The starting design was a 117-residue nanobody (VHH) modelled against a helical surface of a Coat F domain-containing protein from Bacillota.

Target sequence: MRQLAAIEILALTKSLEGEMHALSMAKTSLMNMKDEDLISVTQSGIKATEIRIARLQEFIAENNIVPNIQRNTIQ

Starting nanobody: QLQLVESGGGLVQAGGSLRLSCTASGSTLIMGWFRQGPGKEREFVASIDVEGGDTYYVDSVKGRFTISRDNAKNTLYLQMNSLKSEDTAVYYCAAIRMFGDLGKRHWGKGTRVTVSS

Numbering is sequential along each chain and follows no antibody scheme. All structures and binding effects here were computed, and only experiments could confirm them.

In the binder's first loop, CDR1, Leu29 rested against target Ser24 and Lys27, and Ile30 against Thr28 and Met31. Framework residues Phe34 and Phe44 met target Met31 and Asn32, respectively. In the third loop, CDR3, Ile96 lay across target Lys27, Leu30 and Met31, while Phe99 reached Met20, Leu23 and Ile53. Backbone hydrogen bonds tied binder Arg97, Met98 and Gly100 to target Lys27, Gly100 to Glu50, and Leu102 to Gln43. Binder Arg105 hydrogen-bonded to the backbone of target Met31.

This design was the first baseline, and any mutant that ranked better replaced it.

## Mutant 1: I30V

I30V was predicted to stabilize the complex and was carried forward. Valine kept isoleucine's contacts with target Thr28 and Met31 and added Lys27, while binder Leu29 now reached target Leu23. Removing one carbon while keeping a branched, nonpolar side chain may have let CDR1 settle closer to the helix.

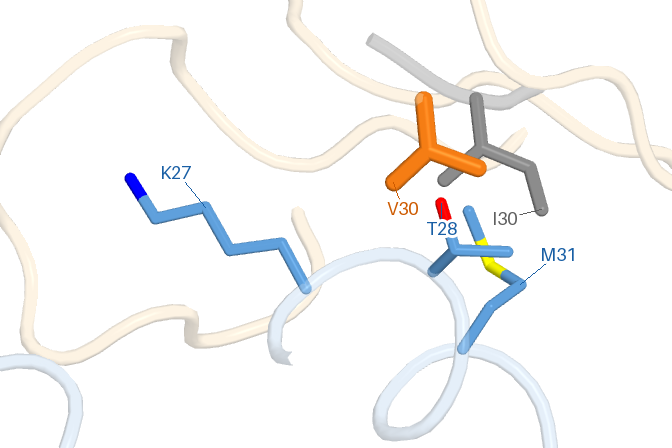
I30V beside target Lys27, Thr28 and Met31, with the old side chain gray, the new one orange and target residues blue. Here and below, any dashes link polar atoms that lie close in one sampled model; some don't hold up in repeat predictions, and the text doesn't count them.

## Mutant 2: R97Q/F99W/G100S

R97Q/F99W/G100S ranked far worse than the baseline. In CDR3, Arg97 and Gly100 had made backbone hydrogen bonds to target Lys27 and Glu50, and Phe99 had nestled among Met20, Leu23, Glu50 and Ile53. The mutant could not be placed reliably. A larger ring or a less flexible backbone might have spoiled the fit, but the edits were not separated.

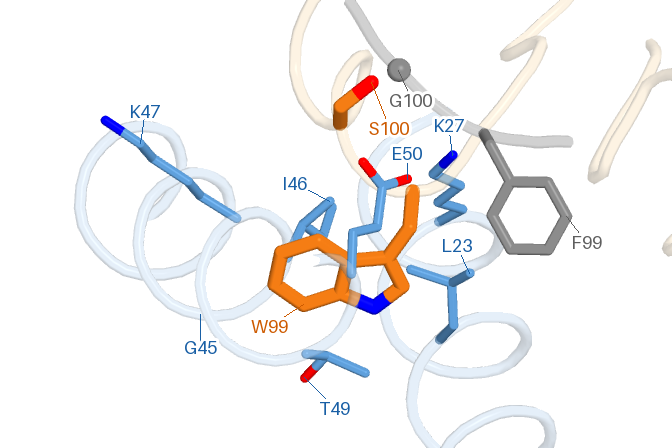
F99W and G100S laid onto the earlier design's pose, near target Leu23, Lys27 and Glu50.

## Mutant 3: L29D

L29D gave a poorer predicted binder. Leucine had covered target Leu23, Ser24 and Lys27, whereas aspartate kept only Lys27, with which it formed a salt bridge. Binder Phe99 also lost target Met20. The new charge pair apparently did not repay the lost packing and the cost of drawing a carboxylate out of water.

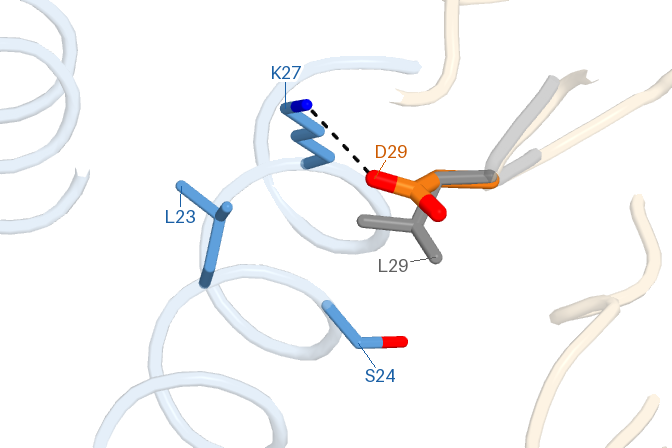
L29D with target Leu23, Ser24 and Lys27.

## Mutant 4: G103S

G103S was predicted to be severely damaging. This CDR3 glycine had only grazed target Lys27, Leu30 and Ile46, yet with serine no dependable binding arrangement emerged. The position may have left no room for a side chain, or required a backbone shape that glycine adopts most easily.

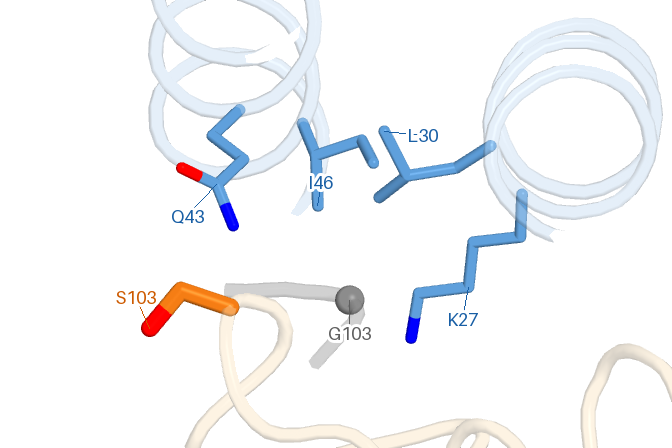
G103S overlaid on the earlier design's pose, with target Lys27, Leu30, Gln43 and Ile46.

## Mutant 5: L29K

With L29K, the design ranked worse. Lysine still lay against target Ser24 and Lys27 but gave up Leu23, and binder Phe99 again lost target Met20. Since both charges had now fared worse than leucine, position 29 seemed to prefer a neutral side chain.

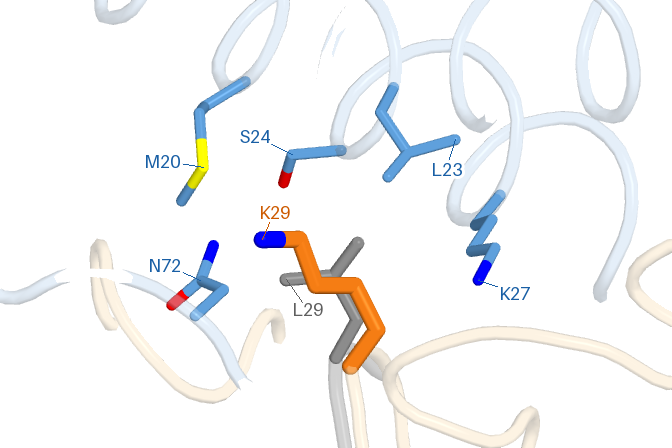
L29K near target Met20, Leu23, Ser24 and Lys27.

## Mutant 6: L29V/G32A/E51A

L29V/G32A/E51A was predicted to be advantageous, and all three edits joined I30V in the baseline. Binder Val29 retained target Ser24 and Lys27 but not Leu23. Just past CDR1, Ala32 pressed its methyl group against target Met31, which glycine had only brushed. In CDR2, Glu51 had skimmed target Ser24, and Ala51 made no lasting contact.

Binder Gly100 gained a backbone hydrogen bond to target Lys27, while binder Val30 and Tyr56 lost their packing against Lys27 and Thr28, respectively. Filling space beside Met31 was a plausible benefit, although no edit could be credited alone.

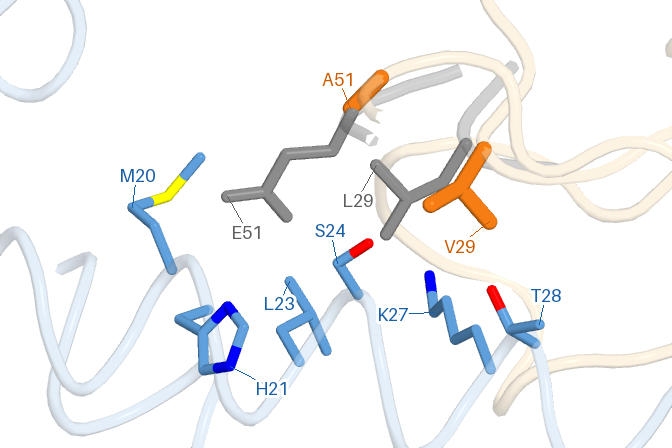
L29V and E51A with target residues including Leu23, Ser24, Lys27 and Thr28.

## Mutant 7: V29D

V29D was predicted to destabilize the complex greatly. Valine had sat against target Ser24 and Lys27, and its replacement left the nanobody without a convincing placement. Aspartate had thus been unfavorable here in two backgrounds, suggesting again that a nearby target lysine was not enough to make an acid welcome.

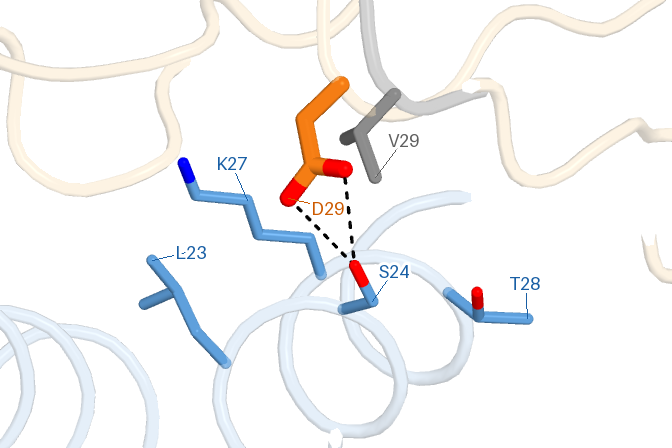
V29D beside target Leu23, Ser24, Lys27 and Thr28.

## Mutant 8: G103T

The G103T mutant was a much poorer predicted binder. Glycine's glancing approach to target Lys27, Leu30 and Ile46 gave way to a model too uncertain to read. Branched threonine echoed the serine result, strengthening the inference that space or backbone geometry was restrictive here.

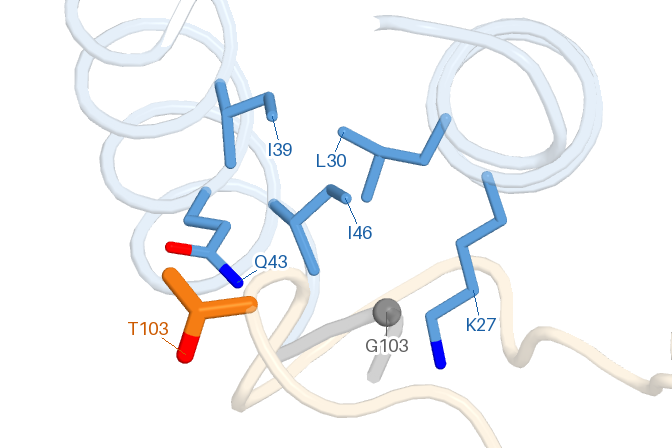
G103T laid onto the earlier design's pose, near target Lys27, Leu30 and Ile46.

## Mutant 9: F99R/L102R

F99R/L102R ranked far below the baseline. Binder Phe99 had engaged target Met20 and Leu23, whereas Arg99 made only faint contact with Lys27 and Glu50. Binder Arg102 lost leucine's packing and backbone hydrogen bond with target Gln43 and stayed against Lys47, bringing positive charges together. Lost hydrophobic contact and charge repulsion could both have contributed.

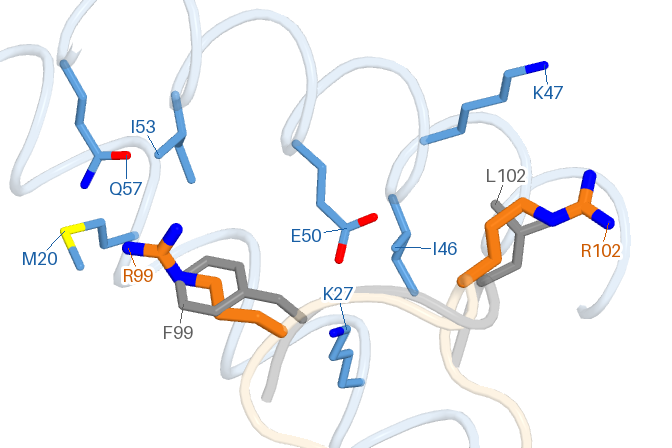
F99R and L102R with target residues including Met20, Lys27, Lys47 and Glu50.

## Mutant 10: G100K

G100K was predicted to be damaging. Glycine's backbone hydrogen bonds to target Lys27 and Glu50 disappeared, and lysine scarcely reached either residue, forming no salt bridge with Glu50. Binder Met98 picked up target Met20, but this apparently could not offset the loosened backbone attachment.

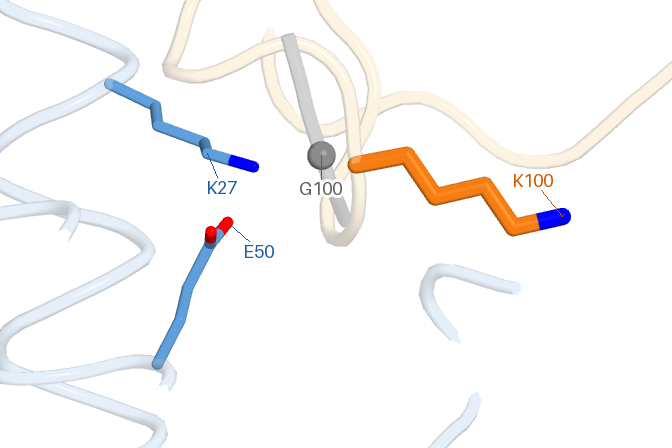
G100K with target Lys27 and Glu50.

## Mutant 11: G100Y

G100Y made a far poorer predicted binder. Where glycine had bonded through its backbone to target Lys27 and Glu50, tyrosine yielded no trustworthy complex. Together with the lysine result, this suggested that the loop needed glycine's small size or flexibility to bring its backbone close to the target.

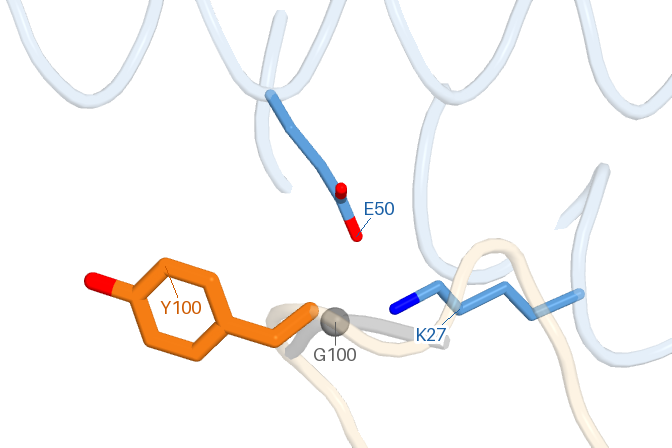
G100Y beside target Lys27 and Glu50.

## Mutant 12: A94F/R97E/G103W

A94F/R97E/G103W was predicted to be strongly destabilizing. Binder Ala94, at the base of CDR3, had contacted target Met31, Arg97 had bonded to Lys27, and Gly103 had lain lightly against Lys27, Leu30 and Ile46. The mutant's position was unresolved. Crowding by the new rings was plausible, particularly given the earlier edits at 103, but the charge reversal could also have mattered.

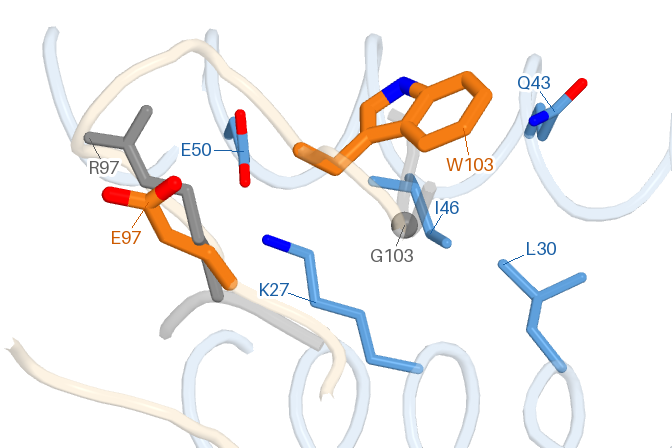
G103W and R97E overlaid on the earlier design's pose, near target Lys27, Leu30, Ile46 and Glu50.

## Mutant 13: A95L/G100E/L102S

A95L/G100E/L102S ranked much worse. Binder Ala95 had hardly met target Met31, but Gly100 had bonded to Lys27 and Glu50, and Leu102 had engaged Gln43 and Lys47. No reliable new contacts could be assigned. Replacing Gly100 had already been costly alone, and an acid near target Glu50, the loss of Leu102's packing or extra bulk at 95 may have added to that cost.

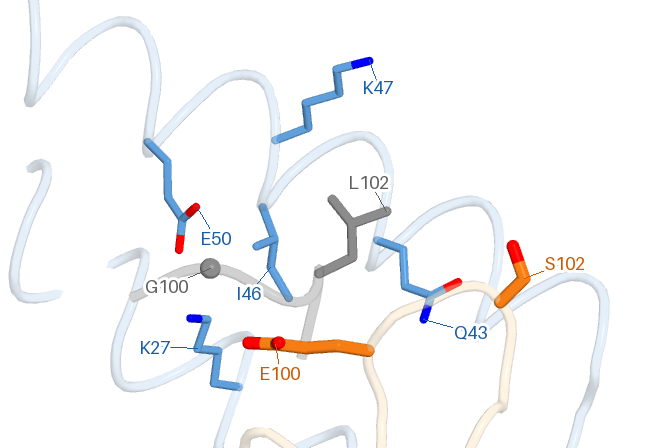
L102S and G100E laid onto the earlier design's pose, with target Lys27, Gln43, Lys47 and Glu50.

## Mutant 14: A32G/M98R/F99S

A32G/M98R/F99S was predicted to destabilize the complex. Binder Gly32 retained only a trace of alanine's contact with target Met31. Ser99 gave up phenylalanine's hold on target Met20 and Leu23 and merely brushed Lys27. Arg98 preserved the hydrogen bond to target Lys27, as a backbone interaction can survive a side-chain swap. Lost nonpolar packing was the simplest explanation, though the edits were not tested singly.

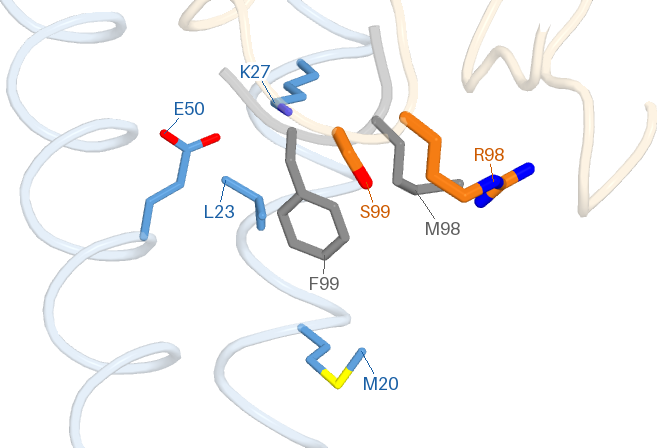
F99S and M98R near target Met20, Leu23, Lys27 and Glu50.

## Mutant 15: V29N/D54L

V29N/D54L was a better predicted binder and became the baseline. Binder Asn29 kept valine's contacts with target Ser24 and Lys27 and added a hydrogen bond to Ser24, supplying polarity without charge. In CDR2, Asp54 had lacked a consistent partner, whereas Leu54 lay across target Ser24, Met25 and Thr28.

Binder Val30 and Tyr56 regained target Lys27 and Thr28, respectively, while Ile96 lost Leu30 and Gly100 lost its bond to Lys27. The gain could have come from the new hydrogen bond, the broader packing or both.

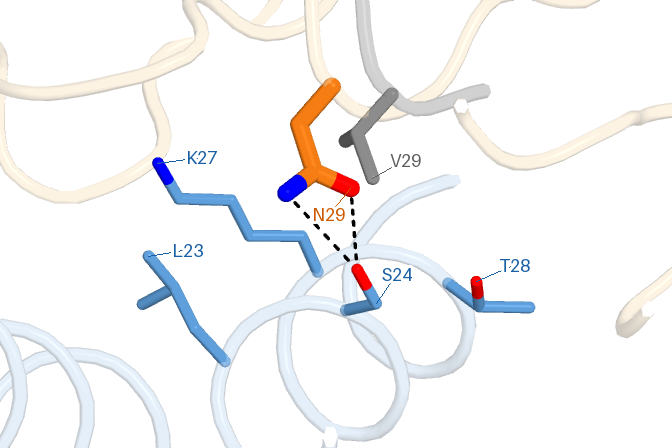
V29N with target Leu23, Ser24, Lys27 and Thr28.

## Mutant 16: A94L/R97E/R105W

A94L/R97E/R105W was predicted to be highly damaging. In the baseline, binder Ala94 lightly touched target Met31, Arg105 leaned on Met31 and bonded to its backbone, and Arg97 bonded to Lys27. The mutant had no well-defined placement. Tryptophan probably could not reproduce Arg105's hydrogen-bond geometry, although bulk at 94 and reversed charge at 97 were also candidates.

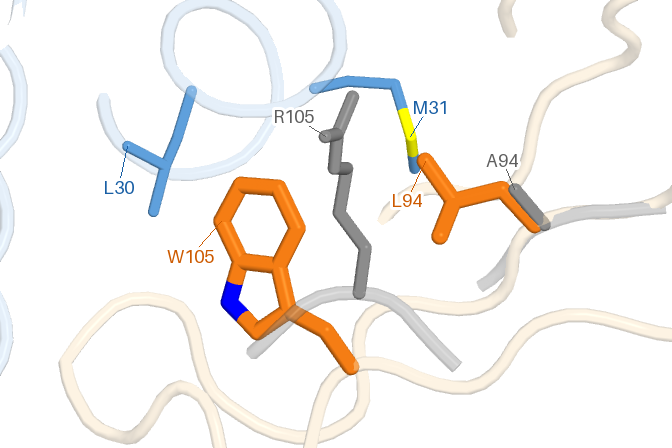
R105W and A94L overlaid on the earlier design's pose, beside target Leu30 and Met31.

## Mutant 17: G100Y/R105V

With G100Y/R105V, the design ranked far worse. Binder Gly100 had hydrogen-bonded to target Glu50 and Arg105 to the backbone of Met31, and the altered interface could not be modelled with confidence. Valine's side chain cannot donate a hydrogen bond, but G100Y had been very unfavorable alone, so the contribution of R105V remained unknown.

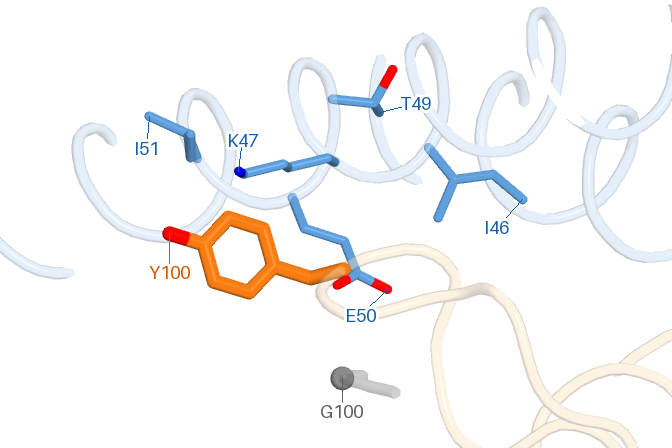
G100Y laid onto the earlier design's pose, near target Ile46, Lys47 and Glu50.

## Mutant 18: A95V/I96D

A95V/I96D produced a much poorer predicted binder. Binder Ile96 had rested on target Lys27 and Met31, with Ala95 just at the edge of Met31. No credible bound arrangement remained. Putting a carboxylate against methionine was a likely penalty, though the larger Val95 might also have disturbed the base of CDR3.

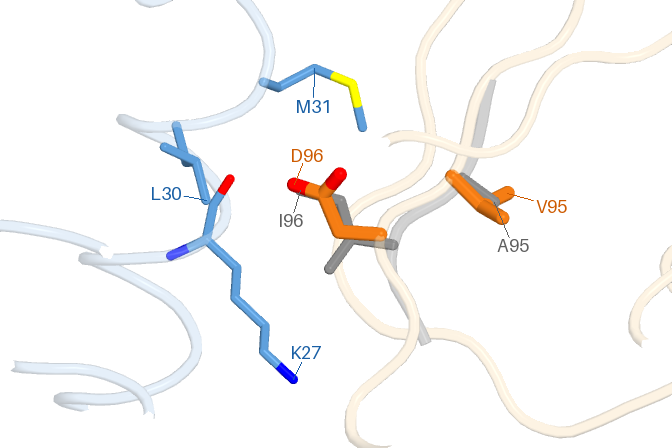
I96D and A95V overlaid on the earlier design's pose, with target Lys27, Leu30 and Met31.

## The resulting design

Mutant 15 was the best overall, carrying L29N/I30V/G32A/E51A/D54L relative to the start. It ranked far better than the starting design, and its interface was confidently predicted.

Final sequence: QLQLVESGGGLVQAGGSLRLSCTASGSTNVMAWFRQGPGKEREFVASIDVAGGLTYYVDSVKGRFTISRDNAKNTLYLQMNSLKSEDTAVYYCAAIRMFGDLGKRHWGKGTRVTVSS

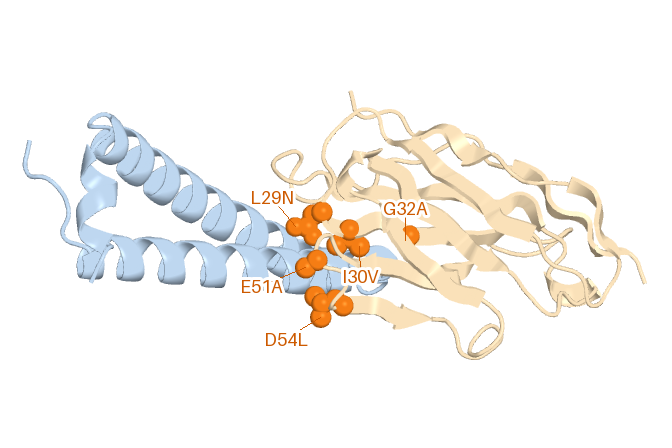
The whole final complex, with the target pale blue, the binder pale orange and side chains that differ from the start as orange spheres.

## What the predictions favored

The predictions favored a binder that surrounded target Met31 with mostly nonpolar groups: Val30, Ala32, Phe34 and Ile96, with Arg105 bonding to its backbone and Phe44 covering the neighboring Asn32. Target Lys27 and Glu50 were met by the CDR3 backbone at positions 97, 98 and 100. Hydrophobic side chains suited binder positions 99 and 102, with phenylalanine over target Met20, Leu23 and Ile53, and leucine alongside Lys47.

The predicted gains came in and around CDR1 and CDR2, facing the target helix from Ser24 to Met31. They favored valine at binder position 30, a compact neutral residue at 29, alanine at 32 and leucine at 54. Only I30V was shown to help alone, and the others, like E51A, arrived in combinations.

Every mutant that altered CDR3 ranked worse. The predictions argued most directly against replacing binder Gly100 or Gly103 and against either charge at 29, even where a salt bridge could form. Less directly, the combined edits argued against polar or charged replacements at 96, 99 and 102, and against extra bulk at the base of the loop.